# Shaping a helical minibinder against a TPM domain protein

The starting design is an 83-residue minibinder with three helices, and it has no reliably predicted way of sitting on its target, a TPM domain-containing protein from Gammaproteobacteria.

Target: MANRYLCNLFTTRWSLTRHFGTKVLRAIELAVRDSEQQHSGELRFAIEASLDFPALLRGTTARDRAIEAFSQLRTWDTEANNGVLIYLLLSEHDIEIVADRGYTGKVTHAEWQDVCRHMKDQYSAGHFEAGSLEGIELVTQLIRRHFPRSSDDVNELPDKPVIL

Starting binder: QEEELKILKLAKLVRIFIEEYIEKVEKNPGENGENDEKEEEDVEEYEKKTEEYNELILKAIEEGDYEKAFILISELLSSILLQ

Predicted structure:
């Protein structure tokens, strides 16, 4: 309990600046854009430094925040219900993937969790850029398996990562 | 329990002062042409201090030594604000 409060209270926007500066954020944006060329789904990447104190007192989880971010970023707003959000809570090195209804019965919860575990391991080893790019690639493979690109696909959501 | 919550409330107060310090540093960049380099040095120093203190504070709380946890949090705040 205390560790969760401390890591969230002491992780600030400077933690984001240190690990996700302009160069890294641009690399993520380009990776999402490149992913969009390989499939007909939509991918968003969101980063939050830490939870605020009221959220900590309520017991808000990274999963709760990821679901809220999915809605807030309108990741549901795709014709094929094939939007995917990668959400990072930096303070806890916690990654959540929220996939829309188009993946039900196509990609298992365990497959999404394997990506989250890989990214978490990379972040815990200090590899924030590499972990992010590798996560995007792994998610891309899962999306492309079920929603391959067609010649008239339209990019429905923004590619730029969102700092929450 | 009750003592742990008091320590966490103190940490919340420290967070407020840290945010004010960050805002102050960002509004008063270093002398011409050095803003990004100075900010990187401040970020690195902050991250190193908080990482070190976070481990010590957590250990003190786990051992039930809340007086030590309070002193460590107070020391961290002083080291950041008096820079």
């Amino acid at each position: 309990m205390a560790n969760r409060y401390l890591c969230n209270l002491f992780t600030t926007r400077w933690s984001l600046t240190r690990h996700f500066g302009t160069k890294v954020l641009r690399a993520i944006e380009l990776a999402v854009r490149d992913s969009e060329q390989q499939h007909s789904g939509e991918l968003r990447f969101a980063i939050e430094a830490s939870l605020d104190f009221p959220a900590l007192l309520r017991g808000t989880t990274a999963r709760d925040r990821a679901i809220e971010a999915f809605s807030q970023l309108r990741t549901w707003d795709t014709e094929a219900n094939n939007g995917v959000l990668i959400y990072l809570l930096l303070s806890e090195h916690d990654i959540e993937i929220v996939a829309d209804r188009g993946y039900t019965g196509k990609v298992t919860h365990a497959e999404w969790q394997d990506v989250c575990r890989h990214m978490k391991d990379q972040y815990s080893a200090g590899h924030f850029e590499a972990g992010s790019l590798e996560g995007i690639e792994l998610v891309t493979q899962l999306i492309r398996r079920h929603f391959p690109r067609s010649s008239d696909d339209v990019n429905e959501l923004p590619d730029k990562p969102v700092i929450l | 329990q009750e003592e742990e919550l008091k320590i966490l409330k103190l940490a919340k107060l420290v967070r407020i002062f840290i945010e004010e310090y960050i805002e102050k540093v960002e509004k008063n960049p270093g002398e011409n042409g050095e803003n990004d380099e100075k900010e990187e040095e401040d970020v690195e120093e902050y991250e190193k201090k908080t990482e070190e203190y976070n481990e010590l504070i957590l250990k003190a709380i786990e051992e039930g030594d809340y007086e030590k946890a309070f002193i460590l949090i107070s020391e961290l705040l002083s080291s950041i604000l008096l820079q």

Every structure and verdict here comes from computation, with no laboratory measurement behind it. Each round makes one or more swaps in the best binder so far, the incumbent, and is judged against it.

## Helix 3 and the start of the target chain

What does I73V, in the binder's helix 3, do? Computed binding goes up, and this design becomes the incumbent. The valine, a methyl group smaller, makes no lasting contact with the target. It may alter how the binder's helices pack, but the contacts offer no explanation.

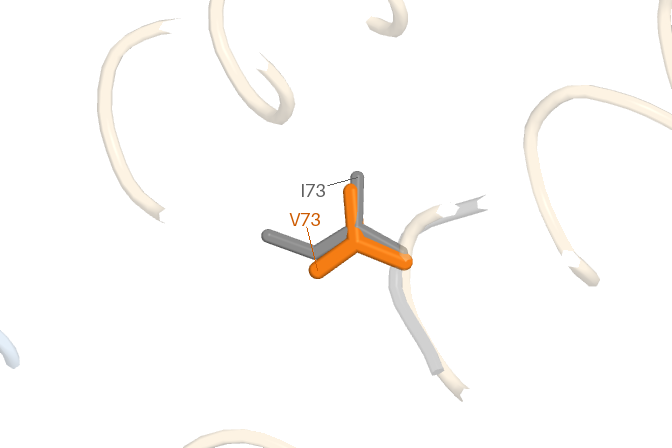
I73V, with the old side chain gray and the new one orange; target residues, blue in these close-ups, are too distant to appear here. These views use one predicted model apiece and draw its polar contacts as dashes; the text goes by what most predictions agree on, which may be fewer bonds.

How about E4L in helix 1 with L76E in helix 3? The pair is expected to hurt badly and is dropped. The binder's E4 had hydrogen-bonded to the backbone of target A2, and its L76 had rested against target F10. Now no dependable pose emerges. Leucine cannot make that side-chain bond, and a charge suits a phenyl ring poorly, so either swap could be responsible.

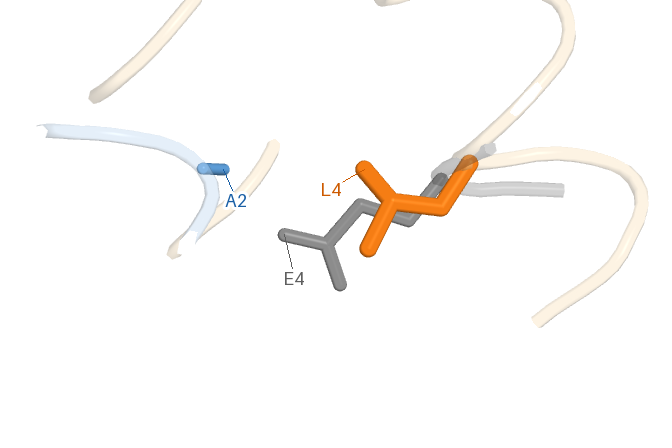
E4L beside target A2, with the variant laid onto the earlier pose.

## Helix 2 along the target's surface

What follows from V43A and L58I, both in helix 2? The result is expected to be a stronger binder and takes over. The binder's A43 keeps valine's contact with target W14 and adds R18, while I58 adds target A2 to N3 and L6. Around target W14, binder I18 and E39 replace V25 and E26 as partners. The helices may be settling differently, though neither swap can be credited alone.

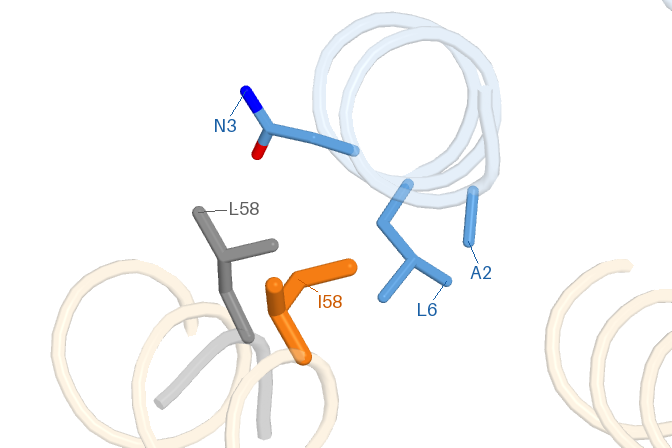
L58I among target A2, N3 and L6.

And E62S in helix 2 with F70L in helix 3? Computed binding falls steeply, the pose becomes uncertain, and the incumbent stays. Neither original residue touched the target consistently, so contacts do not explain this. Losing a bulky ring and introducing serine, a weak helix former, might unsettle the fold.

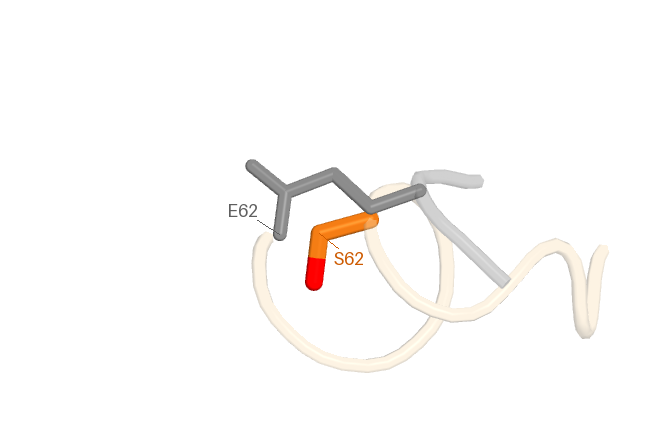
E62S, with no target residue near enough to draw.

Where do K12I in helix 1 and N54G in helix 2 lead? Together they are expected to help, and both are kept. The binder's I12 lies against target F53 as lysine did, but without a charge. Its N54 had leaned on target L6 and F10, whereas glycine only grazes F10. The pose shifts, bringing binder E47 against target T12 and K48 against W14. Removing polar groups from a hydrophobic patch may be what allows this.

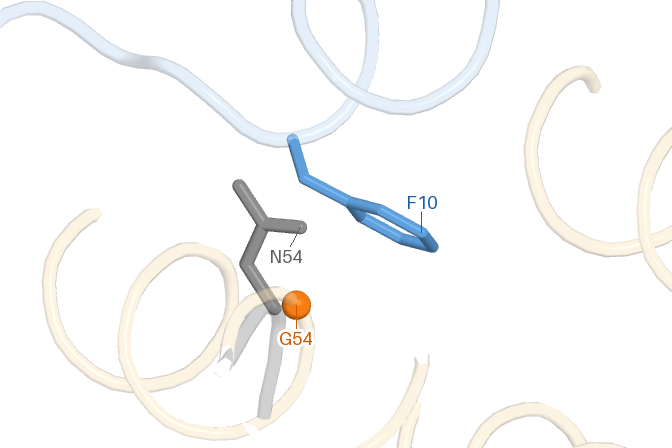
N54G near target F10, with the old binder laid onto the new pose.

## Around the target's T11–T12 loop

What happens with E47L and E51R in helix 2? This is expected to be a much weaker binder and is discarded. The binder's E47 had a salt bridge to target R13 and a backbone hydrogen bond to T12; leucine rests on W14 instead. Binder E51 had nestled against target T11, T12, W14 and S15, hydrogen-bonding to T12 and to the backbone of T12 and S15. Arginine merely brushes S15. A site that suits a carboxylate plausibly rejects a positive charge, especially with target arginines nearby.

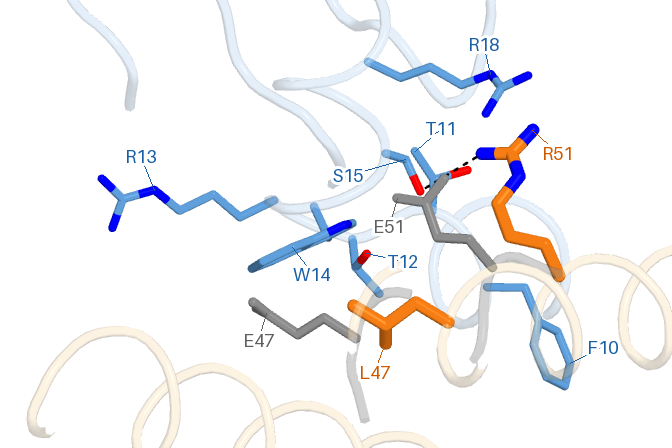
E51R and E47L facing target F10 through S15 and R18.

Take E51V, I61P and E62F, all in helix 2: what then? Computed binding goes down sharply, and none is retained. The binder's V51 touches target R18 but loses glutamate's hydrogen bonds. Its P61 and F62 do meet target L6 and N3, respectively, yet binder R15 loses its bond to target S50. Proline also tends to disrupt helices, so there is more than one suspect.

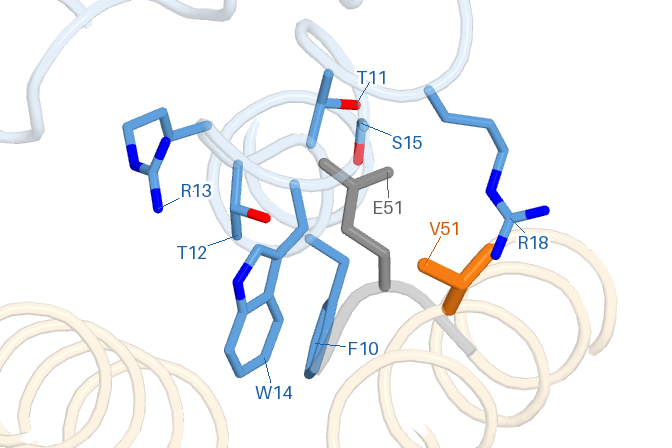
E51V alongside target T11, T12, W14, S15 and R18.

What of E51D, paired with E75Q in helix 3? Computed binding holds about level, so the incumbent remains. The binder's D51 preserves the hydrogen bonds to target T12 and S15, while position 75 has no regular target partner either way. Here the carboxylate seems to matter more than the length of its stalk.

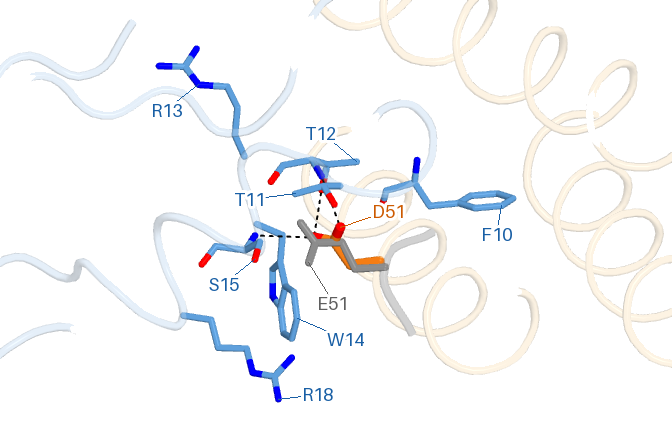
E51D alongside target T11, T12, W14 and S15.

How do E40Y and I61V fare in helix 2? Computed binding rises, giving a new incumbent. The binder's position 40 makes no sustained target contact before or after. Its V61 settles against target L6, which isoleucine only skimmed, and its I12 gains target L9. A closer hydrophobic fit is plausible, although an indirect effect of the tyrosine cannot be excluded.

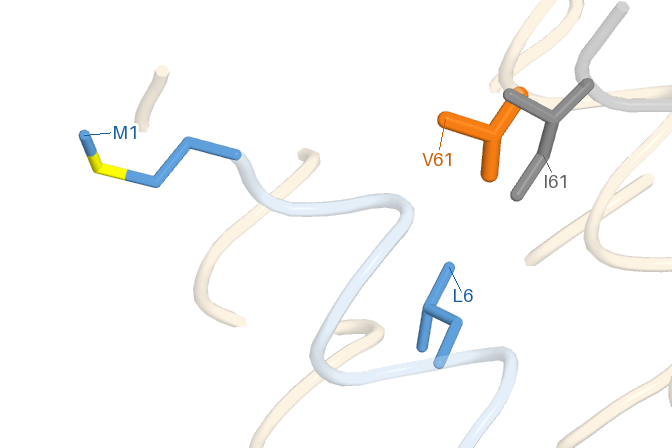
I61V near target M1 and L6.

What comes of R15Y in helix 1 with E51Q in helix 2? They are expected to hurt severely, and the variant, with no trustworthy pose, is set aside. The binder's R15 had hydrogen-bonded to the backbone of target N8, L9 and T11, and to S50. Arginine can donate to several carbonyls at a helix end in a way tyrosine cannot. Glutamine, meanwhile, keeps E51's shape but removes its charge. Polar anchors on both helices change at once, so the blame cannot be divided.

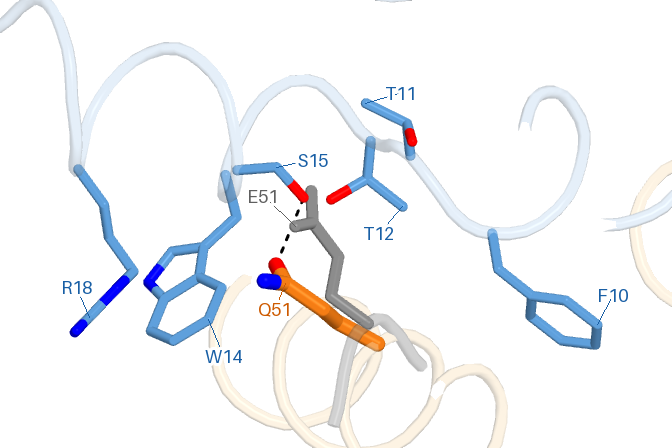
E51Q near target T11, T12, W14 and S15.

What about E26D in helix 1 with E51L in helix 2? The design is expected to bind more weakly and is not adopted. The binder's D26 maintains the salt bridge to target R13. Its L51, however, only skims target F10, S15 and R18, and binder E47 loses its hold on T12 and R13. The lost acid at 51 looks the likelier cause, in keeping with the other replacements there.

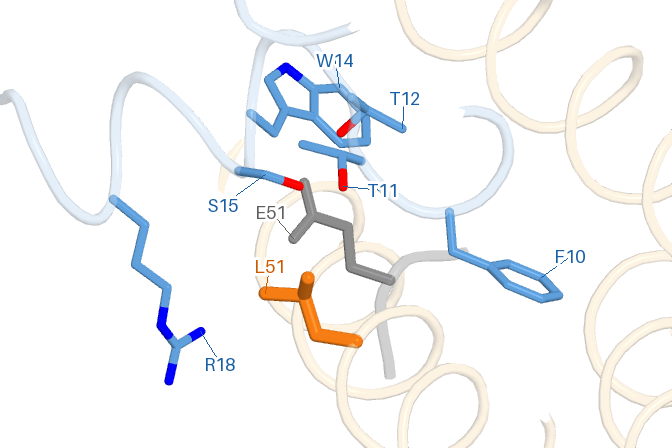
L51 in the E51L variant, near target F10, S15 and R18.

## The target's R13, W14 and R18

What is the effect of E23D in helix 1, joined by E47M and K48L in helix 2? Computed binding goes up, and all three are carried forward. The binder's D23 forms a new salt bridge to target R13, as does its E19. Binder M47 gives up glutamate's contacts with target T12 and R13 to lie against W14, and L48 moves from W14 to R18. Helix 1 apparently takes over charge pairing, freeing helix 2 to offer hydrophobic surface. An acid at 47 is thus dispensable in this combination.

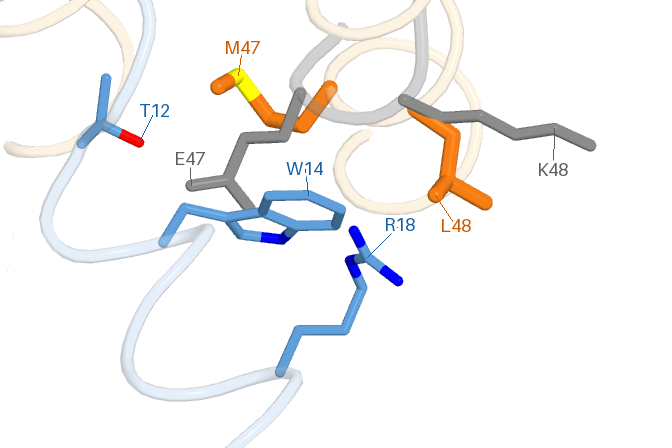
E47M and K48L near target T12, W14 and R18, with the old binder laid onto the new pose.

What does E44D, alone in helix 2, achieve? Computed binding is essentially unchanged, and the binder keeps E44. Aspartate retains the packing on target W14 and adds a hydrogen bond to it, plus a salt bridge to R18. New polar contacts need not pay, perhaps because they replace good interactions with water.

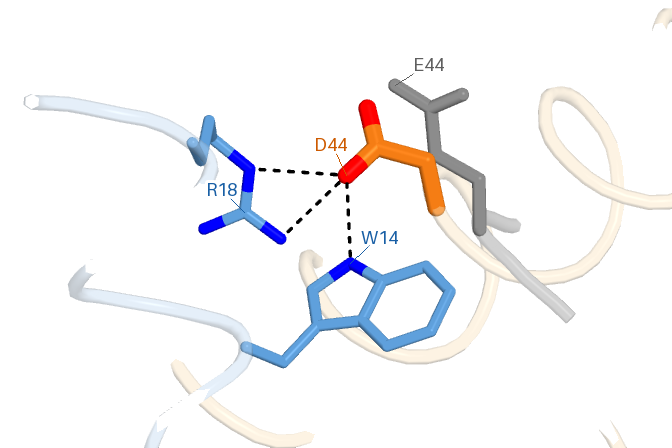
E44D beside target W14 and R18.

## The target's L6 to F10 and F53

How does the binder respond to I12K and R15K in helix 1? Computed binding goes down, and both are rejected. The binder's K12 still touches target F53 but loses L9. Its K15 bonds to the backbone of target N8 and T11 and gains S50, but loses the L9 backbone bond and the packing on T12. Lysine may be too polar at 12, lack arginine's broad bonding group at 15, or both.

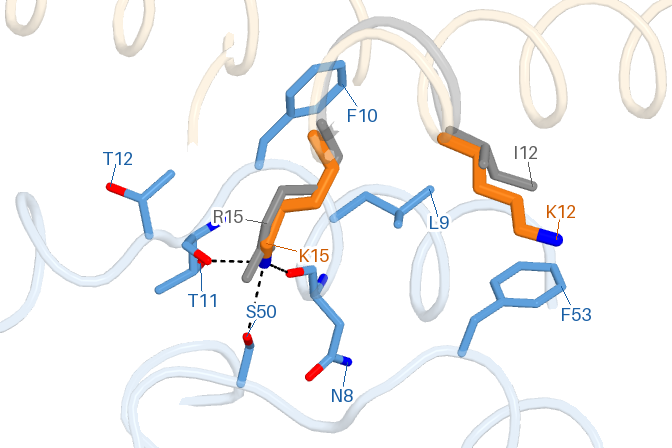
R15K and I12K near target N8 through T12, S50 and F53.

And N35D with G54S, in helix 2? Neither gain nor loss of note is predicted, so the incumbent stands. The binder's position 35 stays out of steady contact, while S54 meets target F10 more fully than glycine did. There appears to be room for a small side chain here.

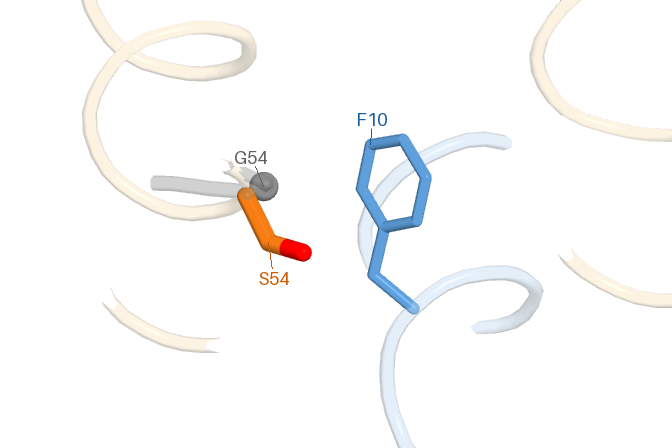
G54S beside target F10.

What if E44D is combined with I58T in helix 2? Computed binding hardly moves, and neither is kept. The binder's D44 again bonds to target W14 and R18. Its T58 retains target L6 but loses isoleucine's contacts with C7 and F10. Since E44D alone was neutral, this smaller, more polar residue seems tolerated at 58.

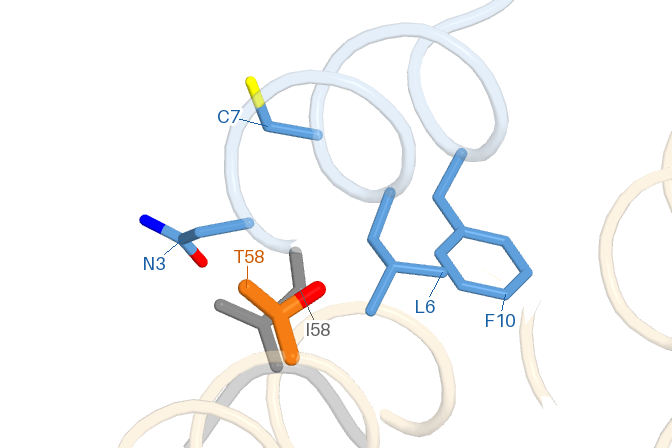
I58T near target N3, L6, C7 and F10.

## The whole interface

The best design overall is the incumbent from round 12, carrying K12I, E23D, E40Y, V43A, E47M, K48L, N54G, L58I, I61V and I73V. It is expected to be a far stronger binder than the start, and its interface is predicted with confidence.

Final binder: QEEELKILKLAILVRIFIEEYIDKVEKNPGENGENDEKEYEDAEEYMLKTEEYGELIIKAVEEGDYEKAFILVSELLSSILLQ

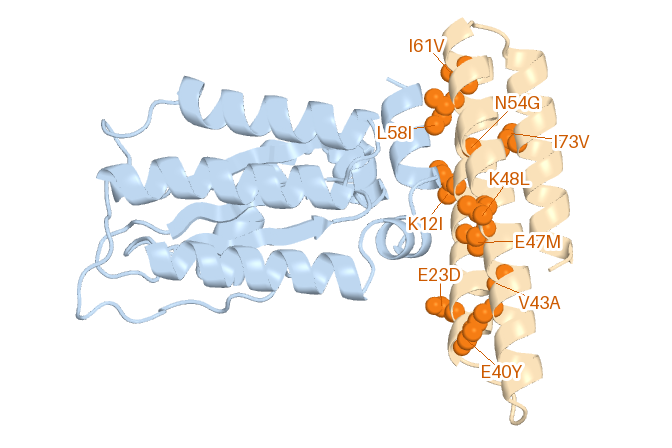
The final complex, with the target pale blue, the binder pale orange and side chains that differ from the start as orange spheres.

What does this target want? The predictions favor a hydrophobic face over its first helix: binder L8 on target Y5, I12 on L9 and F53, A11 and I57 on F10, I58 on L6, C7 and F10, and V61 on L6. Small residues suit binder position 54, and threonine is tolerated at 58. At the edge, binder E4 and E62 meet target A2 and N3.

Farther along, the predictions favor arginine at binder position 15, bonding to the target backbone at N8, L9 and T11. Binder acids E19, D23 and E26 surround target R13, while I22, E44 and M47 cover W14 and L48 lies against R18. Position 51 favors an acid, which in the final model pairs with target R18; every variant without one lost computed binding, though always alongside other swaps.

The predictions argue against removing that acid or replacing R15, and suggest caution with proline in helix 2, lysine at 12, and changes that shrink or charge helix 3's F70 and L76.